The target is a phosphoglycerate mutase family protein from an unclassified Veillonella.

Target sequence: MIQIYFVRHGETDWNHLGKHQGFSDIPLNEKGMAQAVDVGDALRDVHFDRAIVPDLVRARVTSEEILKGRYIPTTFTEGLREINFGDWESLTYSEINERWPGQIEAIYEDPSEKPIPNGETVEMVQERAYTRLLEELARMEDGERLLVVCHGGTIRTLLCALTGIPLNCLWRLAQGNTAVSVVDFWGDQSPYNRICILNDTSHTHVREGGYGED

Starting minibinder sequence: MTFFEAMYLYLPNMQGMRPREIARVLDRYREYIDEYGLPANFASLARFLKENAETSPSARRMAQKLGLIEDD

This is the structural model for those sequences.
């Protein structure tokens, strides 16, 4: 059994502004850096044998804060990037709705089959990301622990692939910025794979998941 | 899927808004469209949010997240 720790990257200005970012290489903002430091502190006593991280700066910098002061093998890959939002990148809901009326709602209703214009489907993300994750896990031994610092959409697709949750349910899996999720991995298609922790943001004093004051 | 259901899926997952904050705004929006006989759609939500952004921090935040008003 390999234990997998998923951590979503910290906040960016495009998260804050409601802009779709995907493949766009947007850095952490000040709040995102604080979140990365907080999750790094929360995980400092958790030993990792390997890390795999998408090559976008928001994930890379979050991983650097978590792994600060420790040396472990770390792989950077395009295979774990966020969904390519294509023509929607840099656009808000209002701007997308003006150009493509009703398409955001349609993708939410059936996210596995409908491509974003010049972008990816959720199925394409799952296929590339899960293939790459399995390649990394094949390099590891029983009792080892993997850190995956990644993106909200991609983490959701991986949680579905690892546990047999239908992909069209992925948006029911909350993933806040720097949220920690943990999977016990027994093998590809193993019925014993389980999500042990989902969307833990306690290190940020419950900024996500409906806690705190409105 | 209803317009309300779409907003309850979109806003927390794509915009990181807290579910209780979303519910408070959308409950007031439902009263607004009932009062004025408006359909539940983005046009009426945008109108409601813009009218309430000065007096409701949650309506302002939702309007900003949806791109209806600029961030301060």
């Amino acid at each position: 059994m390999i234990q997998i720790y998923f951590v979503r990257h910290g906040e960016t200005d495009w998260n804050h502004l409601g802009k779709h970012q995907g493949f766009s290489d947007i850095p952490l903002n000040e709040k995102g850096m604080a979140q990365a430091v907080d999750v790094g502190d929360a995980l400092r006593d958790v030993h990792f044998d390997r890390a795999i991280v998408p090559d976008l700066v928001r994930a890379r910098v979050t991983s650097e804060e978590i792994l600060k002061g420790r040396y472990i093998p770390t792989t950077f890959t395009e295979g774990l990037r966020e969904i390519n939002f294509g023509d929607w990148e840099s656009l808000t809901y209002s701007e997308i709705n003006e150009r493509w009326p009703g398409q955001i709602e349609a993708i939410y209703e059936d996210p596995s089959e409908k491509p974003i214009p010049n972008g990816e489907t959720v199925e394409m993300v799952q296929e590339r990301a899960y293939t790459r994750l399995l390649e990394e896990l094949a390099r590891m031994e029983d009792g080892e622990r993997l850190l995956v610092v990644c993106h909200g959409g991609t983490i959701r697709t991986l949680l579905c692939a690892l546990t047999g949750i239908p992909l069209n349910c992925l948006w029911r899996l909350a993933q806040g910025n720097t949220a920690v999720s943990v999977v016990d991995f027994w093998g590809d298609q193993s019925p014993y794979n389980r999500i042990c922790i989902l969307n833990d943001t306690s290190h940020t004093h419950v900024r996500e998941g409906g806690y705190g004051e409105d | 899927m209803t317009f309300f259901e779409a907003m309850y899926l979109y806003l927390p997952n794509m915009q990181g808004m807290r579910p209780r904050e979303i519910a408070r705004v959308l409950d007031r929006y439902r009263e607004y469209i009932d009062e004025y006989g408006l359909p539940a759609n983005f046009a009426s939500l945008a109108r409601f949010l813009k009218e309430n952004a000065e007096t409701s921090p949650s309506a302002r935040r939702m309007a900003q997240k949806l791109g209806l008003i600029e961030d301060d």

All structures and binding effects described here are computed predictions, not measurements.

## Step 1: positions 6, 15 and 64

The binder first receives A6->F/Q15->F/Q64->R. A6 rests against target E105, Q15 hydrogen-bonds to the backbone of target G18, and Q64 grazes target L17. Predicted affinity improves, and this variant becomes the working design.

F6 reaches target Y93, I104, E105 and Y108. F15 lies against target G18 without the hydrogen bond, and R64 brushes target H16 and L17. Filling a largely hydrophobic patch with the F6 ring plausibly helps, although the replacements are not tested separately.

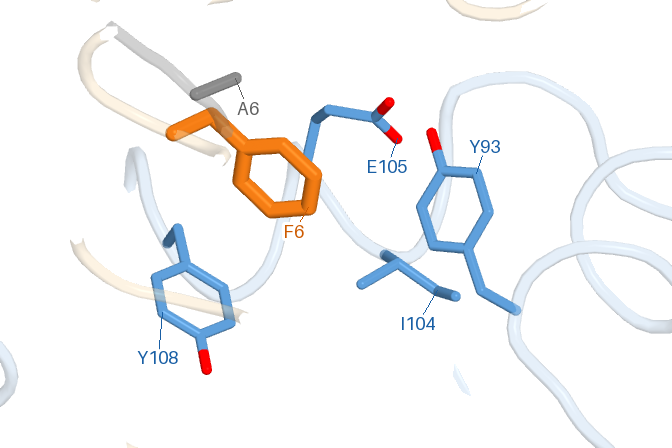
A6->F, with the old side chain gray, the new one orange, and target Y93, I104, E105 and Y108 blue. These views use one predicted model apiece and draw its polar contacts as dashes; the discussion ignores those that don't recur across predictions.

## Step 2: position 20

Binder R20 lies against target Y211. R20->W is predicted to strengthen binding and is carried forward.

W20 spreads across target G210, Y211, G212 and E213 and hydrogen-bonds to the E213 backbone. Glycines leave the main chain accessible, so this loop probably suits a broad, flat indole ring.

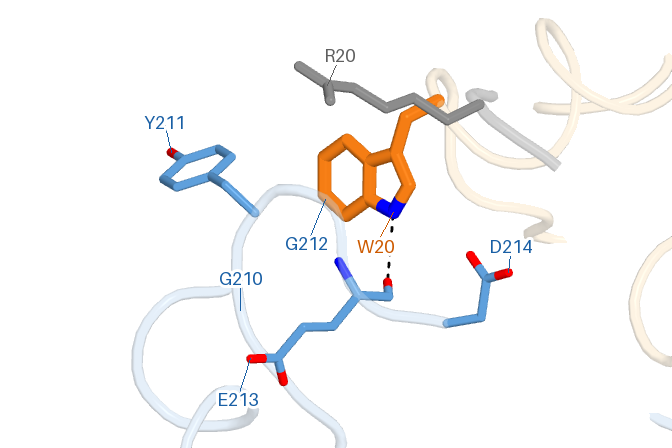
R20->W beside target G210 through D214.

## Step 3: positions 13, 65 and 71

Next comes N13->D/K65->R/D71->E. Each original binder residue hydrogen-bonds to the target: N13 to R156 and the W171 backbone, K65 to the N15 backbone, and D71 to H16. The predicted consequence is weakened binding, so the working design stands.

D13 forms a salt bridge with target R156 and a hydrogen bond with target Y108, but loses the backbone bond. R65 bonds to target H16, while binder R64 stops doing so and E71 makes no lasting contact. Any of these changes could be responsible.

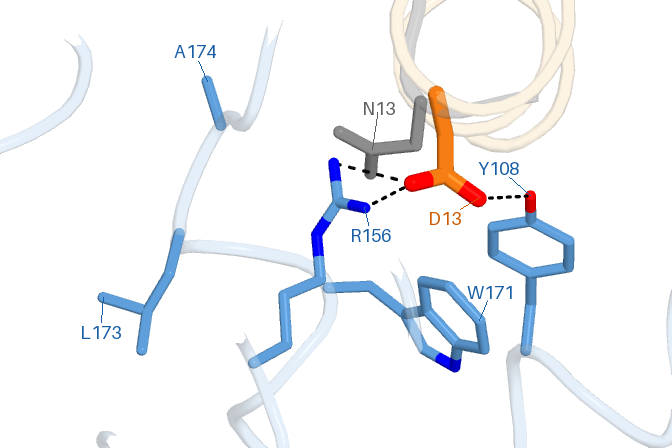
N13->D among target Y108, R156, W171, L173 and A174.

## Step 4: position 13

N13->D is now made alone, changing the binder amide that links target R156 and W171. Against the working design, it likely loses on predicted binding and is dropped.

The salt bridge with target R156 forms again, but contact with target W171 disappears. Asparagine's side chain can donate a hydrogen bond to a backbone carbonyl and aspartate's cannot, a loss that charge pairing apparently fails to repay.

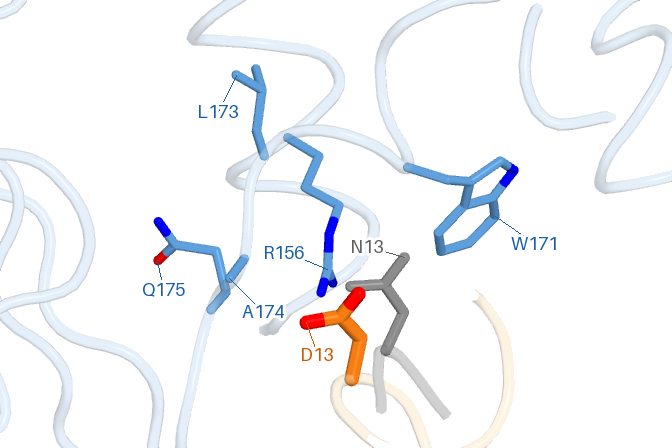
N13->D near target R156, W171, A174 and Q175.

## Step 5: positions 13, 19 and 20

In N13->D/P19->A/W20->R, binder N13 starts out bonded to target R156 and W171, P19 has no stable partner, and W20 covers target G210 through E213. The computed effect on binding is unfavorable, and nothing is kept.

D13 pairs with target R156 and meets A174 and Q175, while R20 only skims target G212. Two replacements that are individually disfavored probably explain the decline, leaving A19's effect unknown.

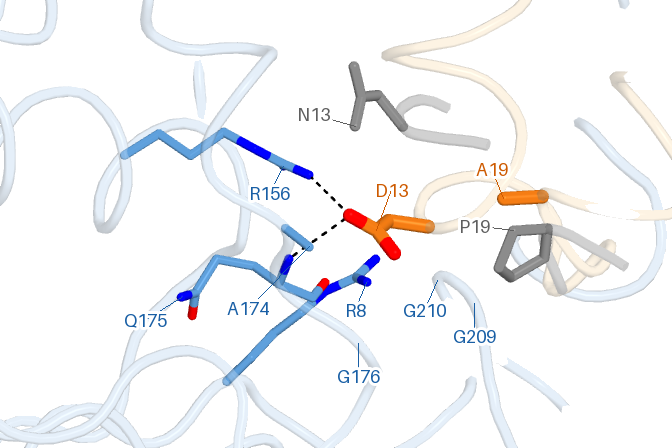
N13->D/P19->A with target R156, A174, Q175, G209 and G210.

## Step 6: position 72

D72->E lengthens the binder's terminal residue, which has no persistent target contact. The modelled complex stays about as strong as before, and D72 is retained.

E72 likewise finds no partner, which fits a conservative change outside the interface.

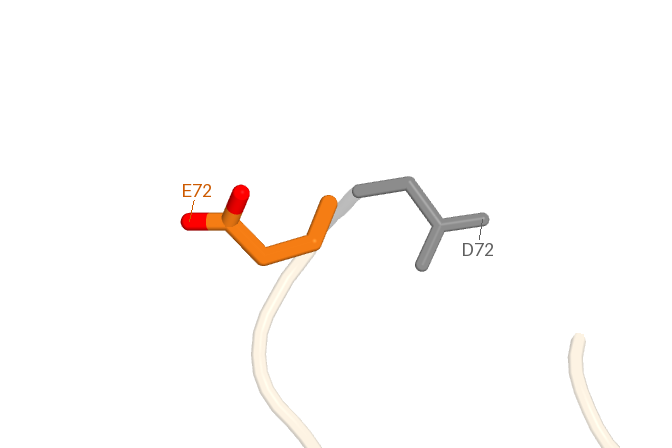
D72->E, with no target residue close enough to draw.

## Step 7: positions 20, 64 and 65

W20->R/R64->E/K65->R alters the binder's ring on target G210 through E213 and its hydrogen bonds to target H16 (from R64) and N15 (from K65). Predicted affinity is compromised, and the set is discarded.

R20 holds only target G212, E64 disengages, and R65 bonds to the target H16 backbone. Reduced loop coverage is again a likely cost, possibly compounded by losing R64.

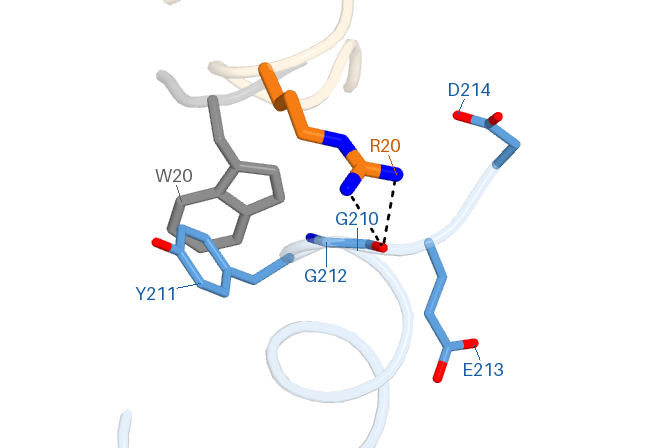
W20->R alongside target G210 through D214.

## Step 8: position 2

Binder T2 has no regular contact with the target. T2->S leaves predicted binding essentially unchanged and is not adopted.

Serine is equally unengaged, suggesting that the missing methyl group contributes little to the interface.

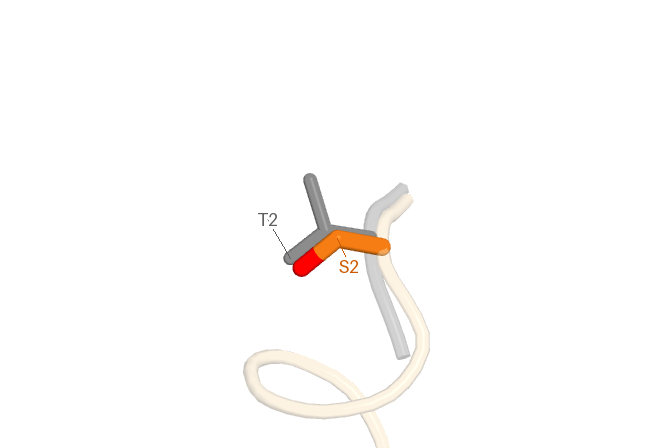
T2->S, with no target residue near enough to show.

## Step 9: position 18

R18->S shortens a binder loop residue that hydrogen-bonds to the backbone of target E208, G209 and E213. The expected consequence is weaker binding, so R18 stays.

S18 keeps only the bond to target G209, and binder W20 loses its bond to target E213. Serine probably lacks the reach and positive charge that suit this acidic tail.

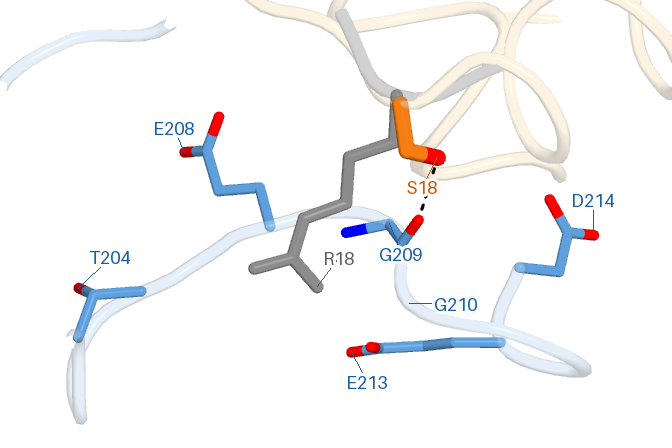
R18->S near target E208, G209, E213 and D214.

## Step 10: positions 65 and 71

K65->L/D71->E replaces binder residues that hydrogen-bond to the target N15 backbone and target H16, respectively. The pair likely wins on predicted binding and joins the working design.

L65 lightly touches target N15 through G18, and E71 has no settled contact. Hydrogen bonds are lost, so the contacts do not explain the gain. Perhaps leucine is easier than lysine to withdraw from water here.

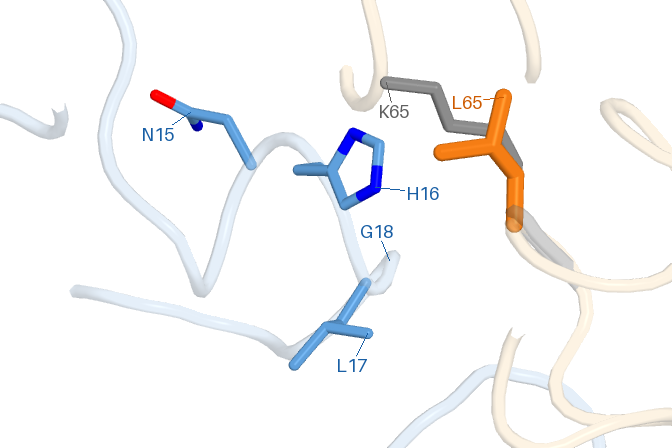
K65->L beside target N15, H16, L17 and G18.

## Step 11: positions 10, 65 and 66

The next combination is Y10->Q/L65->F/L66->A. Binder Y10 nestles against target Y93, I104 and Y108, and L65 skims target N15 through G18. L66 contacts target Y93 and shares a backbone hydrogen bond with target S94. The prediction for binding is strongly unfavorable, and the variant is rejected.

No reliable bound arrangement emerges. Stripping both Y10 and L66 from around target Y93 is a plausible cause, though F65 may contribute.

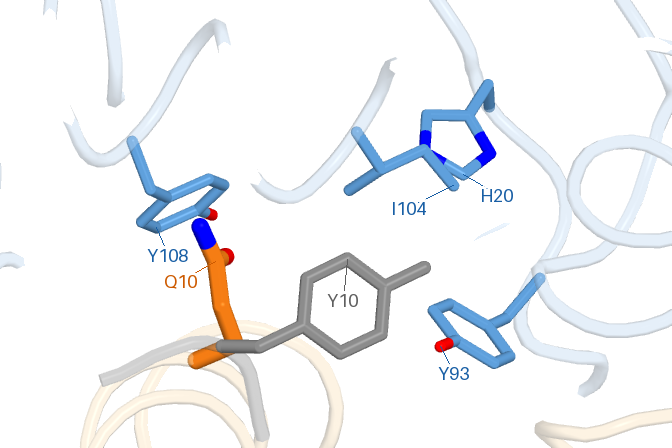
Y10->Q, overlaid on the earlier design's pose, with target H20, Y93, I104 and Y108.

## Step 12: position 65

L65->K restores lysine where the binder grazes target N15 through G18, leaving E71 in place. Owing to this replacement, the modelled complex weakens, so L65 remains.

K65 regains its bond to the target N15 backbone, and binder R64 regains one to target H16. This isolates leucine as the preferred residue and shows that added hydrogen bonds need not help.

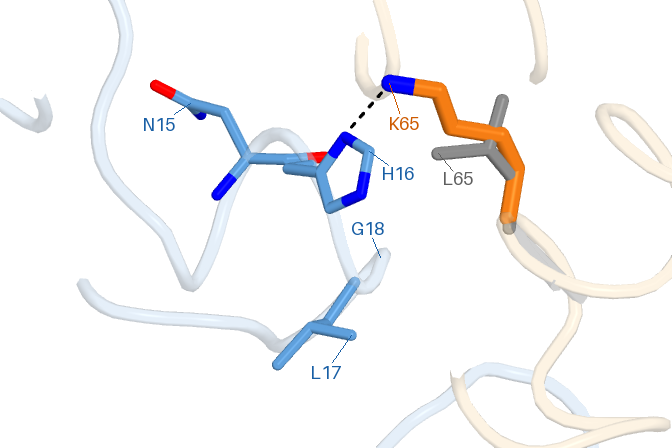
L65->K beside target N15 through G18.

## Step 13: positions 6, 18 and 67

F6->Y/R18->H/G67->R spans three binder sites. F6 sits against target Y93, I104, E105 and Y108. R18 bonds to the target tail, now with a salt bridge to E208, and G67 brushes target T92 and S94. Predicted affinity is severely compromised, and none is retained.

The binder cannot be placed with confidence. A buried hydroxyl, lost charge or crowding at the former glycine could each be responsible.

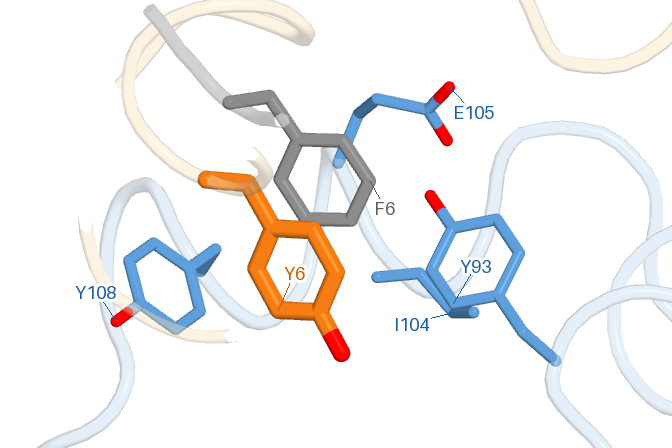
F6->Y with target Y93, I104, E105 and Y108.

## Step 14: position 13

Binder N13 fits among target Y108, R156 and W171, hydrogen-bonding to R156 and the W171 backbone. N13->W is predicted to weaken binding greatly and is set aside.

W13 additionally reaches target F85 and G153 and has a backbone-mediated bond with R156, but the W171 bond is gone. Together with aspartate's result, this suggests that the site prefers a compact, neutral amide.

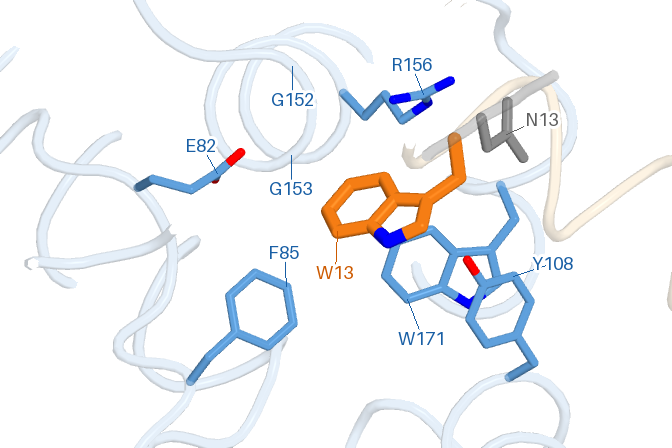
N13->W among target F85, Y108, G153, R156 and W171.

## Step 15: position 18

R18->K exchanges the binder arginine that bonds to target E208, G209 and E213. The computed consequence is roughly preserved binding, and the working design keeps R18.

K18 only grazes target G209 and E213. Since lysine is tolerated and serine is disfavored, length and positive charge may matter more than particular hydrogen bonds.

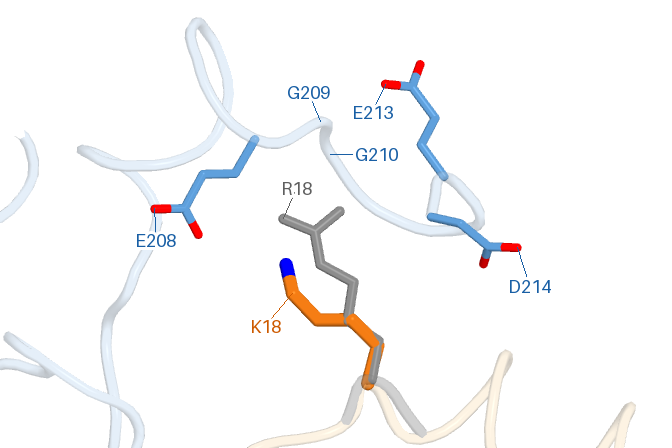
R18->K near target E208, G209, E213 and D214.

## Step 16: positions 9 and 66

L9->P/L66->I changes binder leucines that contact target Y108 and W171, and target Y93 and S94, respectively. The pair likely loses on predicted binding by a wide margin and is dropped.

The model yields no trustworthy placement. Proline may disrupt the binder's first helix, while isoleucine's branching may disturb the backbone pairing with target S94.

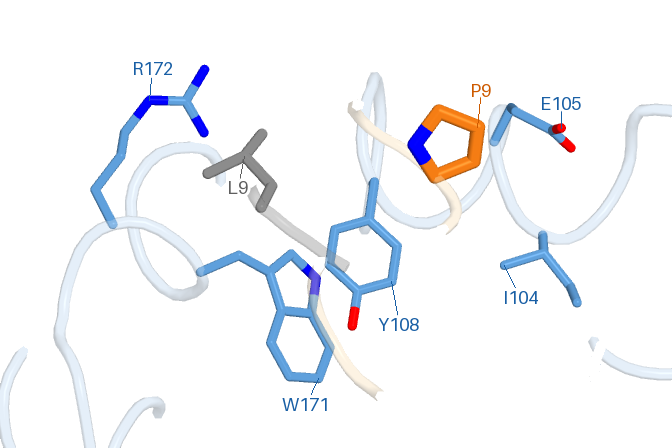
L9->P, overlaid on the earlier design's pose, with target Y108, W171 and R172.

## Step 17: positions 14 and 64

In M14->E/R64->Q, binder M14 initially rests against target H20, F85 and Y108, and R64 bonds to the target H16 backbone. The predicted effect on binding is unfavorable, so neither replacement is kept.

E14 trades that packing for backbone-mediated bonds with target R8 and N15 and approaches the negatively charged target E82. Q64 merely brushes target L17. Repulsion and lost packing are plausible causes, but the two replacements' effects cannot be separated.

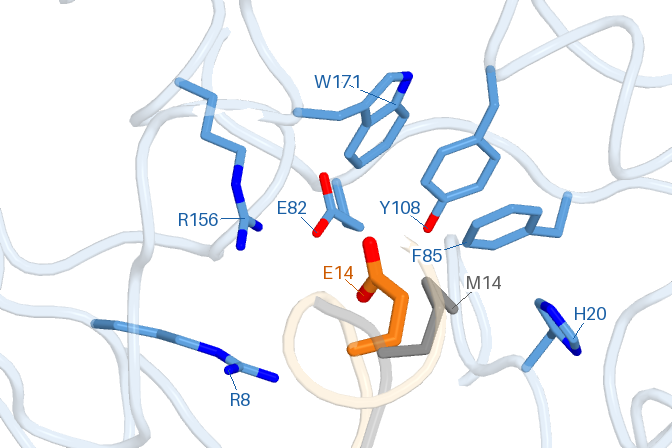
M14->E among target R8, H20, E82, F85 and Y108.

## What the target favors

The best design carries A6->F/Q15->F/R20->W/Q64->R/K65->L/D71->E. It is predicted to bind far better than the starting design, through a confidently modelled interface.

Final sequence: MTFFEFMYLYLPNMFGMRPWEIARVLDRYREYIDEYGLPANFASLARFLKENAETSPSARRMARLLGLIEED

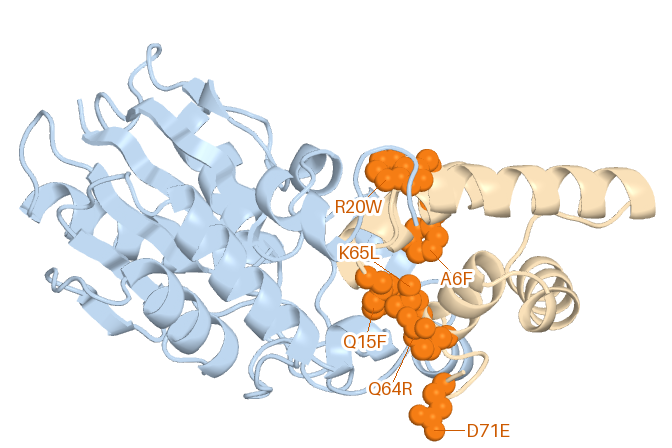
The final complex, with the target pale blue, the binder pale orange, and side chains that differ from the start as orange spheres.

The predictions favor a hydrophobic face on the binder's first helix. Aromatic F6 and Y10 cover target Y93, I104 and Y108, while L9 and M14 extend the surface to target W171 and F85. Binder F42 and L66 also meet target Y93 and S94. Support for these positions comes from contacts and combined replacements.

Single replacements give clearer preferences: asparagine at binder position 13 for target R156 and W171, a long cation at 18 and tryptophan at 20 for the target's acidic, glycine-rich tail, and leucine over lysine at 65. Conservative changes at binder positions 2 and 72 make little difference.

The predictions disfavor an acid or a bulky ring at binder position 13, serine at 18 and arginine at 20. More tentatively, they argue against proline in the first helix, an acid near target E82, and trimming the side chains around target Y93.